# Fitting an antibody to a helical site on a PH domain-containing protein

A helical surface that mixes aliphatic side chains with lysines and glutamates poses a chemical problem. Burying hydrocarbon is favorable, but covering a charged group costs it its water, so a binder must balance packing against polar compensation. Here an antibody Fv faces such a site on a PH domain-containing protein.

Target sequence: MERSTSAMKQEEWIKNLKLAIIKEDIESIASLIKTLDPHQGKLEEIRALLQEAIKIVSSKKESIAQDIKKLQRASKYIK

Starting Fv: VH: QVQLVESGAEVKKPGSSVKVSCKASGGSLSNYSISWVRQAPGRGLEWMGRFSFLLDYINYAQNFPGRVTITADKSTSTVYMELRSLTSDDTAVYYCARDKNGSGDDVWGQGTMVTVSS VL: AIRMTQSPSTLSASVGDRVTITCRASQTVYNSLAWYQQKPGKAPKLLIYDASKLQSGVPSRFSGSGSGTEFTLTISSLQPDDFATYYCQQLRISFPWTFGQGTRLEIK

Predicted starting complex, target first:
Amino acid sequence: MERSTSAMKQEEWIKNLKLAIIKEDIESIASLIKTLDPHQGKLEEIRALLQEAIKIVSSKKESIAQDIKKLQRASKYIK
Amino acid sequence: QVQLVESGAEVKKPGSSVKVSCKASGGSLSNYSISWVRQAPGRGLEWMGRFSFLLDYINYAQNFPGRVTITADKSTSTVYMELRSLTSDDTAVYYCARDKNGSGDDVWGQGTMVTVSS
Amino acid sequence: AIRMTQSPSTLSASVGDRVTITCRASQTVYNSLAWYQQKPGKAPKLLIYDASKLQSGVPSRFSGSGSGTEFTLTISSLQPDDFATYYCQQLRISFPWTFGQGTRLEIK
Repeated sequence: MERSTSAMKQEEWIKNLKLAIIKEDIESIASLIKTLDPHQGKLEEIRALLQEAIKIVSSKKESIAQDIKKLQRASKYIK
Repeated sequence: QVQLVESGAEVKKPGSSVKVSCKASGGSLSNYSISWVRQAPGRGLEWMGRFSFLLDYINYAQNFPGRVTITADKSTSTVYMELRSLTSDDTAVYYCARDKNGSGDDVWGQGTMVTVSS
Repeated sequence: AIRMTQSPSTLSASVGDRVTITCRASQTVYNSLAWYQQKPGKAPKLLIYDASKLQSGVPSRFSGSGSGTEFTLTISSLQPDDFATYYCQQLRISFPWTFGQGTRLEIK
């Protein structure tokens, strides 16, 4: 049950990030990246999503772009 | 290595439609996109749209309003591009290409020649 | 749509020359710029992505620079195999993605 609940939270997070990327919803992207949990797997999918997210946030939201870049760098060391 | 194989050349009459397929082999497309790009004889490259397997989403170029439909079959790693209401201006080679998460197309199909003539 | 303009349209150079091709965007594309080489009858081949990153398997004589609205592709020592047409493409997420009109490189 606990592992299933944690997996559902990770799947929901990924779904919400995909929707935010599709809608170009910068504020939702900002909120979501602050709650990333790398321990639940799917790191390659998450890395691909962060690559797309950085293209959206660009220079318009420099602070969010820097946070995404930090997560991209950190993801190299998690496994 | 991922390879993209497109369907064979087509000769079409004006007013008809064409549907080109693009099948991936040798790897997964689940975190990638497939773009469609065409090139008229002696002319430059023209982006038509993409299907994102990562996002399960489609983006279209604006210069084909209502004429292009891109679809995918995830179970067979195949993407399709259908162009309707053909004119002689649509005579071109149609490429599919794998997009590197918005960084560029690093794998290309061999191209499908579509000739539109009466 | 973001217009991409390449210059020159045609370039003639000798083996060993340093060659520079430029690409200008009508508005900023940040670093979302790719360069391709295309030989007659063949699909394009990716050379440079994210403005300056060399694609795997591409000779190190190819390099890219620039950001924002002005980009360059440089071939440091032209080889006979470099005869081709070169295209830039902007891939800013605000679709559509667009290509430059091409630069034909002729080797003498």

All structures and outcomes here are computed, and none is a laboratory measurement. Numbering runs sequentially along each chain. Antibody residues are marked VH or VL, and each design is built on and compared with the incumbent, the best so far.

## The edges of the site

VH Y57W/VL S32G underperforms the starting Fv in silico. Originally, VH Y57 in CDR-H2 rests against target I22, and VL S32 in CDR-L1 hydrogen-bonds to target K55. The variant has no reliable pose, so either the bulkier ring or the missing hydroxyl could be responsible.

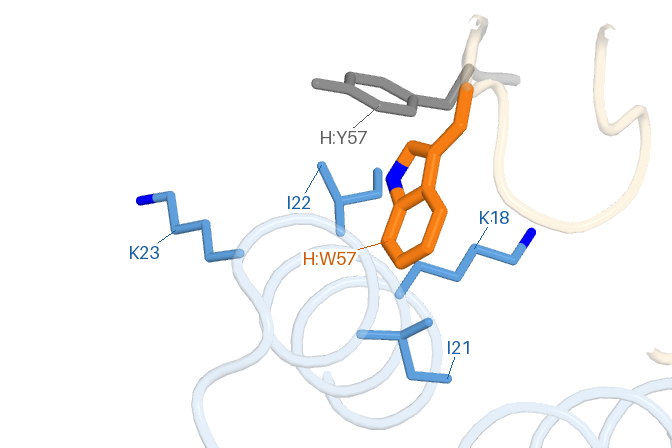
VH Y57W laid onto the earlier pose near target K18, I21, I22 and K23, with the old side chain gray, the new one orange and target residues blue. Here and below, any dashes link polar atoms that lie close in one sampled model; the description keeps to bonds found in a majority of the models.

With VH R50D/VL Y30L, the modelled interaction gets weaker. VH R50 in CDR-H2 forms a salt bridge with target E52, while VL Y30 in CDR-L1 touches and hydrogen-bonds to target S59. Aspartate might repel E52, and leucine cannot make that hydrogen bond, but the placement is too uncertain to tell which matters.

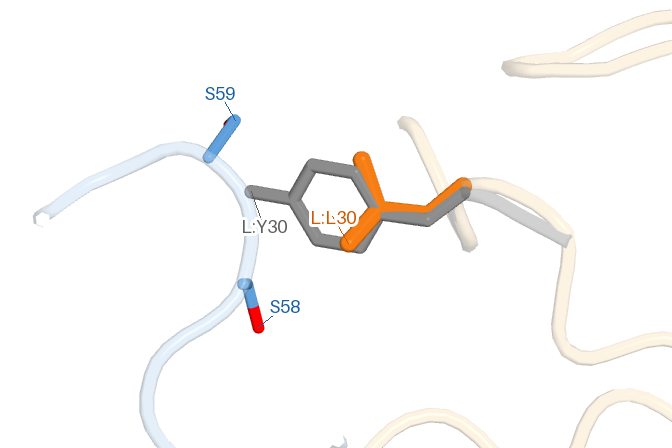
VL Y30L overlaid on the earlier pose beside target S58 and S59.

VH Y57F/VL I93F leaves predicted binding about level. VH F57 still meets target I22, suggesting that the hydroxyl is dispensable. In CDR-L3, VL F93 keeps the contact with target I56 and reaches E24, without evident benefit. The starting Fv remains the incumbent.

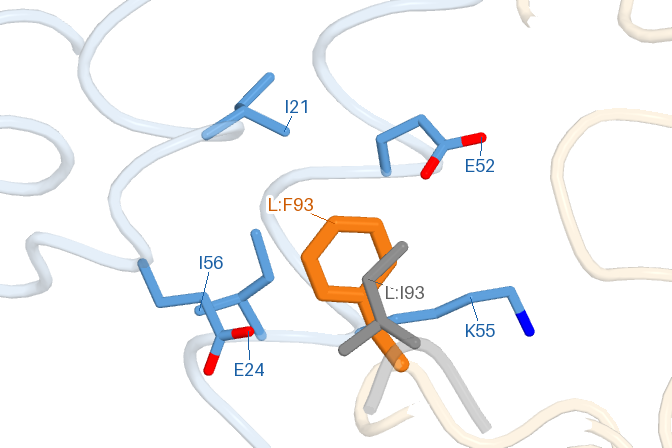
VL I93F among target I21, E24, E52, K55 and I56.

VL Y30R alone is expected to hurt. It gives up the ring that lies against target S59 for a flexible cation, and no trustworthy pose emerges to explain the result.

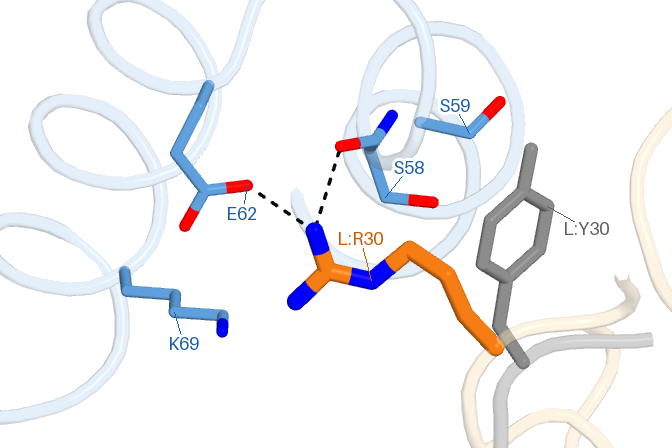
VL Y30R with target S58, S59, E62 and K69.

## The middle of the helix

VH N101W, in CDR-H3, makes little predicted difference. Asparagine touches target Q51, and tryptophan extends to A48 as well, but VH S103 loses its hydrogen bond to Q51. These effects may cancel.

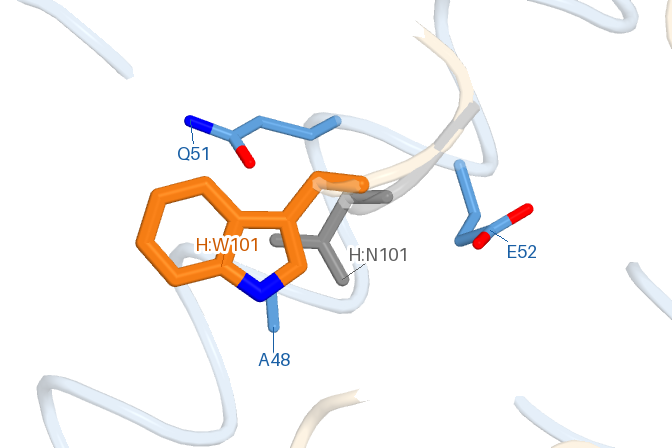
VH N101W beside target A48, Q51 and E52.

VH N101V is likewise neutral in silico. Valine contacts target Q51 and E52, and the same VH S103 bond disappears. Extra hydrophobic surface here seems to buy little, and neither replacement is kept.

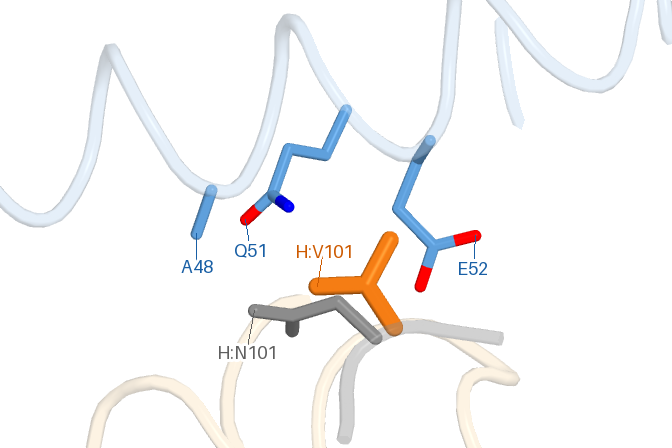
VH N101V facing target A48, Q51 and E52.

VH L54T/Y57K is predicted to diminish binding. In CDR-H2, VH L54 covers target A48 and L49 and bonds to K18 through its backbone, while VH Y57 covers I22. More polar side chains plausibly suit this greasy patch poorly, though the variant cannot be placed with confidence.

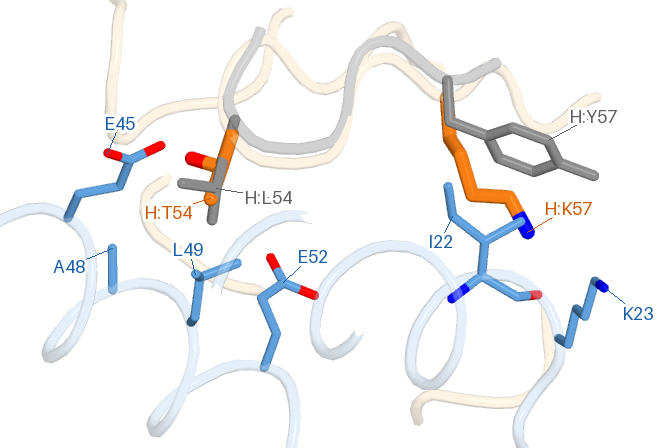
VH L54T/Y57K superimposed on the earlier pose near target I22, A48, L49 and E52.

VH G102L brings a large predicted gain and becomes the incumbent. Glycine at this CDR-H3 position only grazes target E52 and K55, whereas leucine lies against both, and VH L54 now reaches E52 too. Charged residues have hydrocarbon stems, and covering these probably supplies the benefit. The gain comes despite losing the VH R50 salt bridge to E52 and the VH S103 bond to Q51.

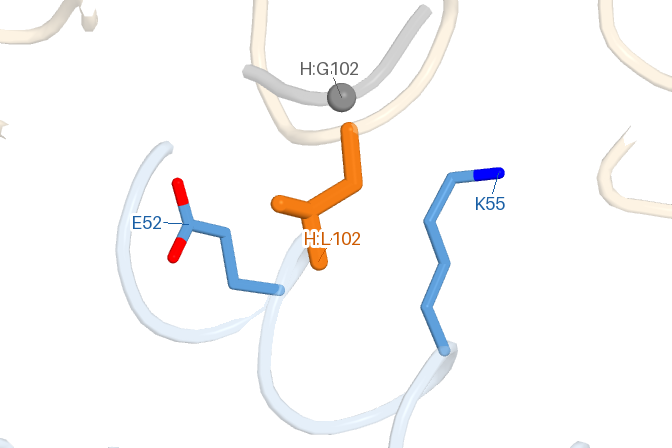
VH G102L against target E52 and K55.

## The flanking loops

VH L54N/VL Y30F gives a large predicted loss. In the incumbent, VH L54 spans target A48, L49 and E52, and VL Y30 touches target S59 and E62 while bonding to the S59 backbone. No dependable pose remains. A polar residue at VH 54 is again suspect, but so is the missing tyrosine hydroxyl.

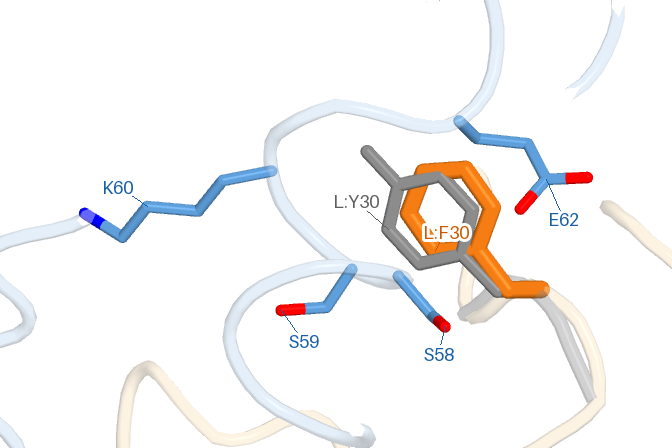
VL Y30F laid onto the earlier pose near target S58, S59, K60 and E62.

VH Y57V/VL Y30K performs much like the incumbent in silico and is not kept. VH V57 still reaches target I22, so that contact needs no ring. VL K30 touches target S59 but loses the backbone bond and the E62 contact. Elsewhere, VH N101 gains a hydrogen bond to target E52, and VH N31 shifts from target A48 to E45.

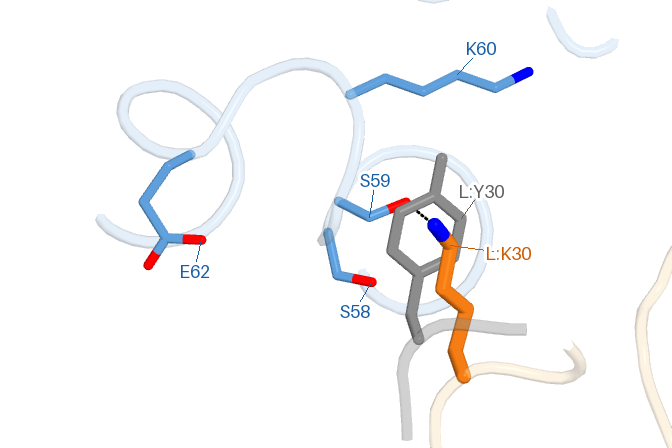
VL Y30K near target S58, S59, K60 and E62.

VH N31V/VL I93V is predicted to boost binding, and both replacements are carried forward. In CDR-H1, VH N31 touches only target A48, whereas valine adds E44 and E45. VL V93 retains target E24 and I56 and adds K55, while VH N101 bonds to target E52. Compact aliphatic groups may fit these surfaces better, but neither replacement can take sole credit.

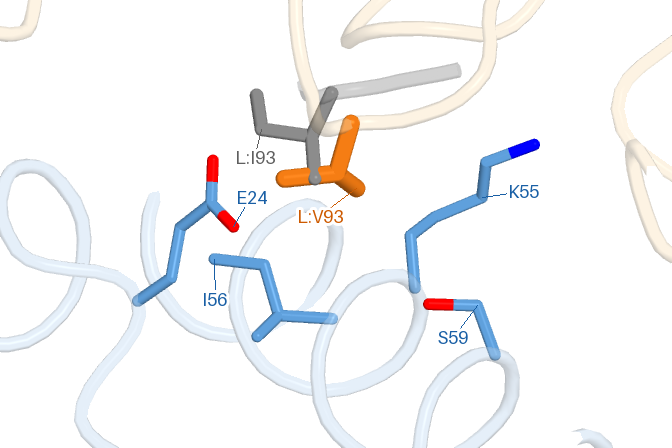
VL I93V with target E24, K55, I56 and S59.

For VH L55V/VL S94V, the modelled interaction gets much weaker. At VH 55 in CDR-H2, valine meets the same target K18, I21 and I22 as leucine, though perhaps less snugly. In CDR-L3, VL S94 hydrogen-bonds to target E24, and valine makes no lasting contact. Either change could account for the drop.

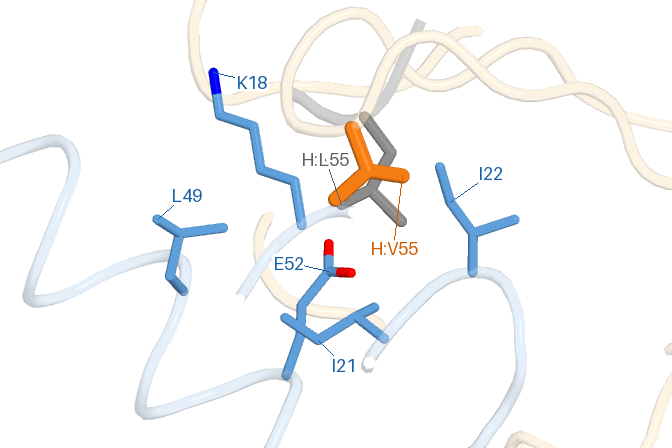
VH L55V amid target K18, I21, I22, L49 and E52.

## Target K55 and its surroundings

The reversion VH L102G underperforms in silico. Glycine offers target K55 a backbone hydrogen bond but gives up leucine's packing on E52 and K55. VH L54 and N101 also lose their E52 contacts, and VH V31 leaves target E45. This single replacement supports the value of side-chain bulk at VH 102.

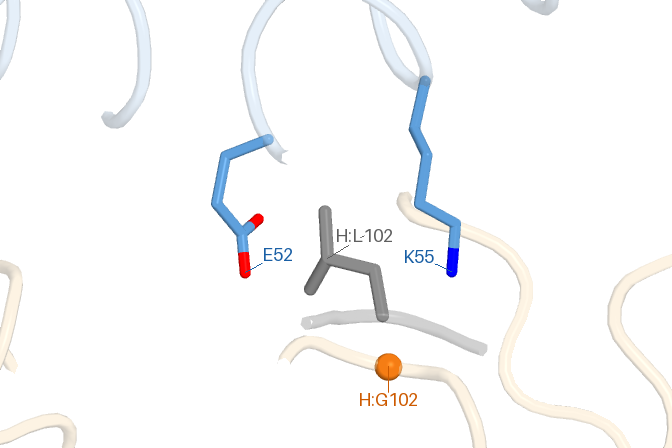
VH L102G next to target E52 and K55.

VL D50N, in CDR-L2, is expected neither to help nor to hurt. The salt bridge to target K55 becomes a hydrogen bond, and VH N101 trades its bond to target E52 for a backbone bond to K55. A neutral polar partner appears sufficient, although the incumbent keeps its aspartate.

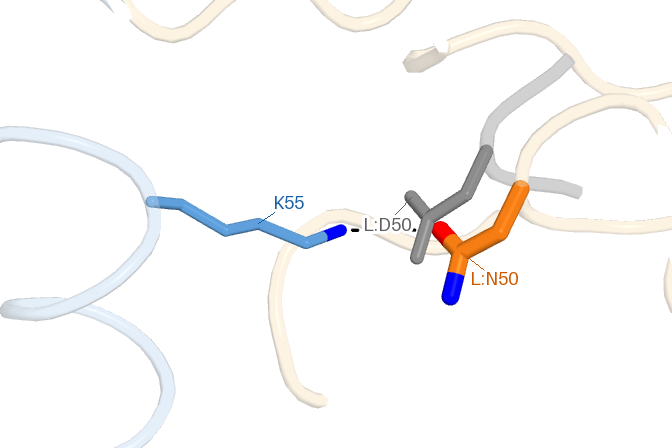
VL D50N beside target K55.

VL S32T/S94P also leaves the modelled interaction essentially unchanged and is set aside. VL T32 loses serine's bond to target K55, but VH S103 supplies one. VL P94 rests against target E24 instead of hydrogen-bonding to it. Neither serine bond looks indispensable.

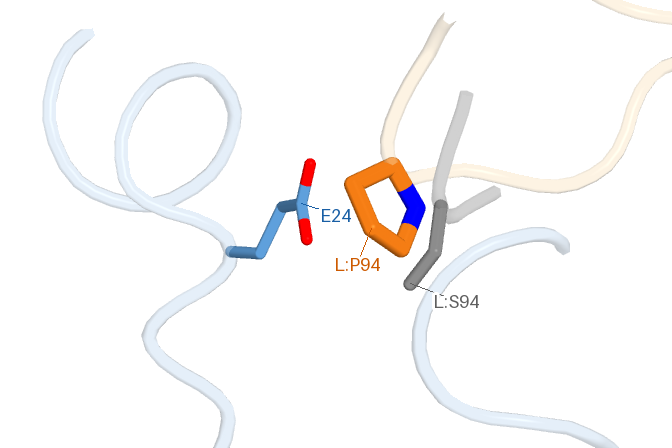
VL S94P near target E24.

## The VH loops along the helices

VH S30L/V31G produces a predicted loss. In CDR-H1, VH S30 has no persistent contact, and leucine there reaches target E44 and E45. VH G31, however, abandons those residues and only brushes A48, while VH N101 loses its bond to target E52. The new leucine apparently cannot make up for the missing valine.

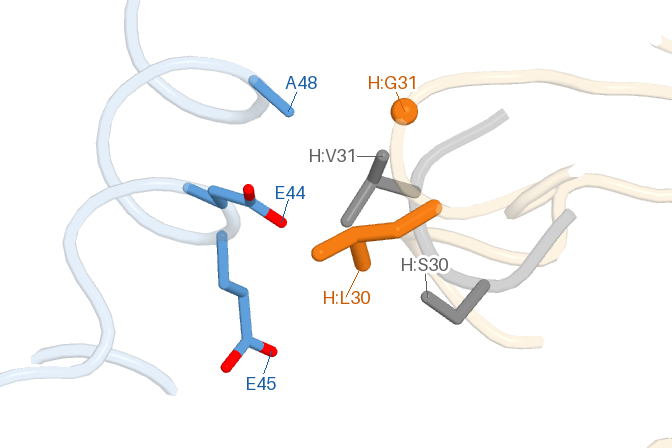
VH S30L/V31G alongside target E44, E45 and A48.

VH L55F/L102T is predicted to diminish binding sharply. VH F55 adds target L49 and E52 to leucine's contacts. VH T102 hydrogen-bonds to target E52 and K55 but no longer packs against K55. VH S103 gains a bond to K55 and VL R92 a salt bridge to target E24, while VH L54 and N101 lose their E52 contacts. The added interactions may be outweighed by crowding from phenylalanine or by threonine's poorer coverage.

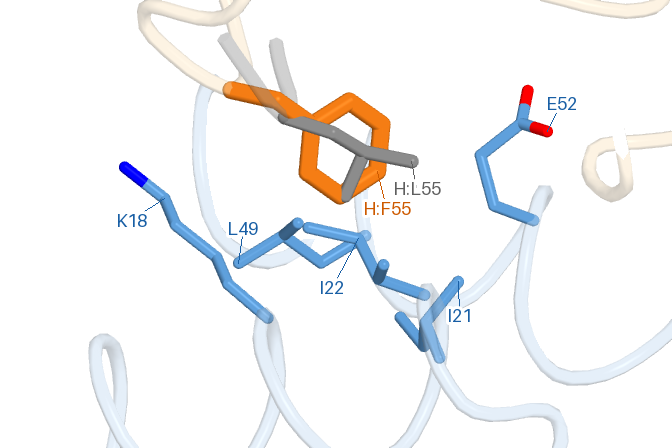
VH L55F among target K18, I21, I22, L49 and E52.

VH L102Y/VL Y30H outperforms the incumbent in silico and replaces it. VH Y102 preserves the packing on target E52 and K55, hydrogen-bonds to E52, and bonds to K55 through its backbone. VH N101 now engages K55 and the backbone of E52. VL H30 keeps target S59 but releases E62, and the VH V31 contact with target E45 and VL V93 contact with target E24 lapse. Tyrosine plausibly combines coverage with polar compensation, though histidine's share is not isolated.

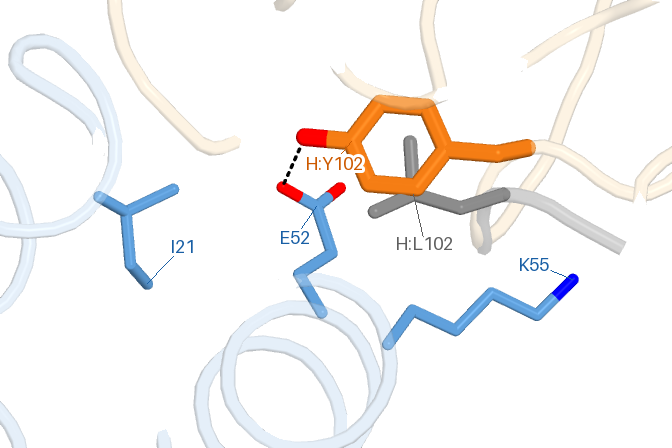
VH L102Y with target I21, E52 and K55.

## The whole interface

This last design is the best overall. It carries VH N31V/G102Y and VL Y30H/I93V, has a confidently modelled interface, and shows a large predicted gain over the start.

Final Fv: VH: QVQLVESGAEVKKPGSSVKVSCKASGGSLSVYSISWVRQAPGRGLEWMGRFSFLLDYINYAQNFPGRVTITADKSTSTVYMELRSLTSDDTAVYYCARDKNYSGDDVWGQGTMVTVSS VL: AIRMTQSPSTLSASVGDRVTITCRASQTVHNSLAWYQQKPGKAPKLLIYDASKLQSGVPSRFSGSGSGTEFTLTISSLQPDDFATYYCQQLRVSFPWTFGQGTRLEIK

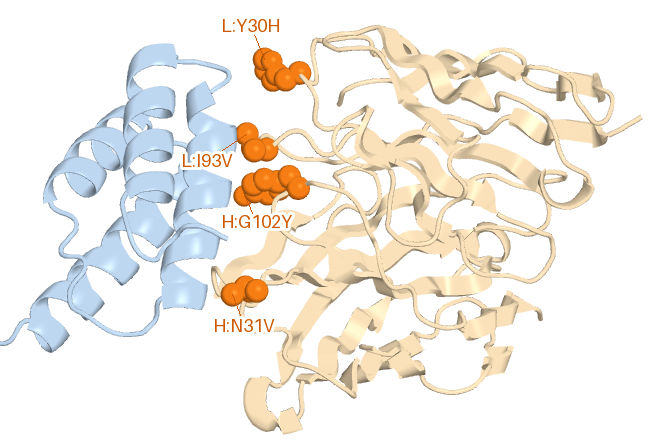
The final complex, with the target pale blue, the Fv pale orange and side chains that differ from the start shown as orange spheres.

Above all, the predictions favor a substantial side chain at VH 102 covering target E52 and K55: leucine, or tyrosine as tested alongside VL H30. On evidence from paired replacements, they also favor leucines at VH 54 and 55 over the patch formed by target K18, I21, I22, A48 and L49, and valines at VH 31 near target A48 and VL 93 near target I56.

Target K55 is well served by a polar partner at VL 50, charged or neutral. VH 101 accepts varied side chains, and VH 57 tolerates phenylalanine or valine. VL 30 accommodates tyrosine, histidine or lysine in the settings tested, while arginine fares poorly in the starting Fv.

The predictions argue against glycine at VH 102 and, less directly, against glycine at VH 31, polar residues at VH 54 and resizing VH 55. They also caution against adding hydrogen bonds or salt bridges at the expense of close packing.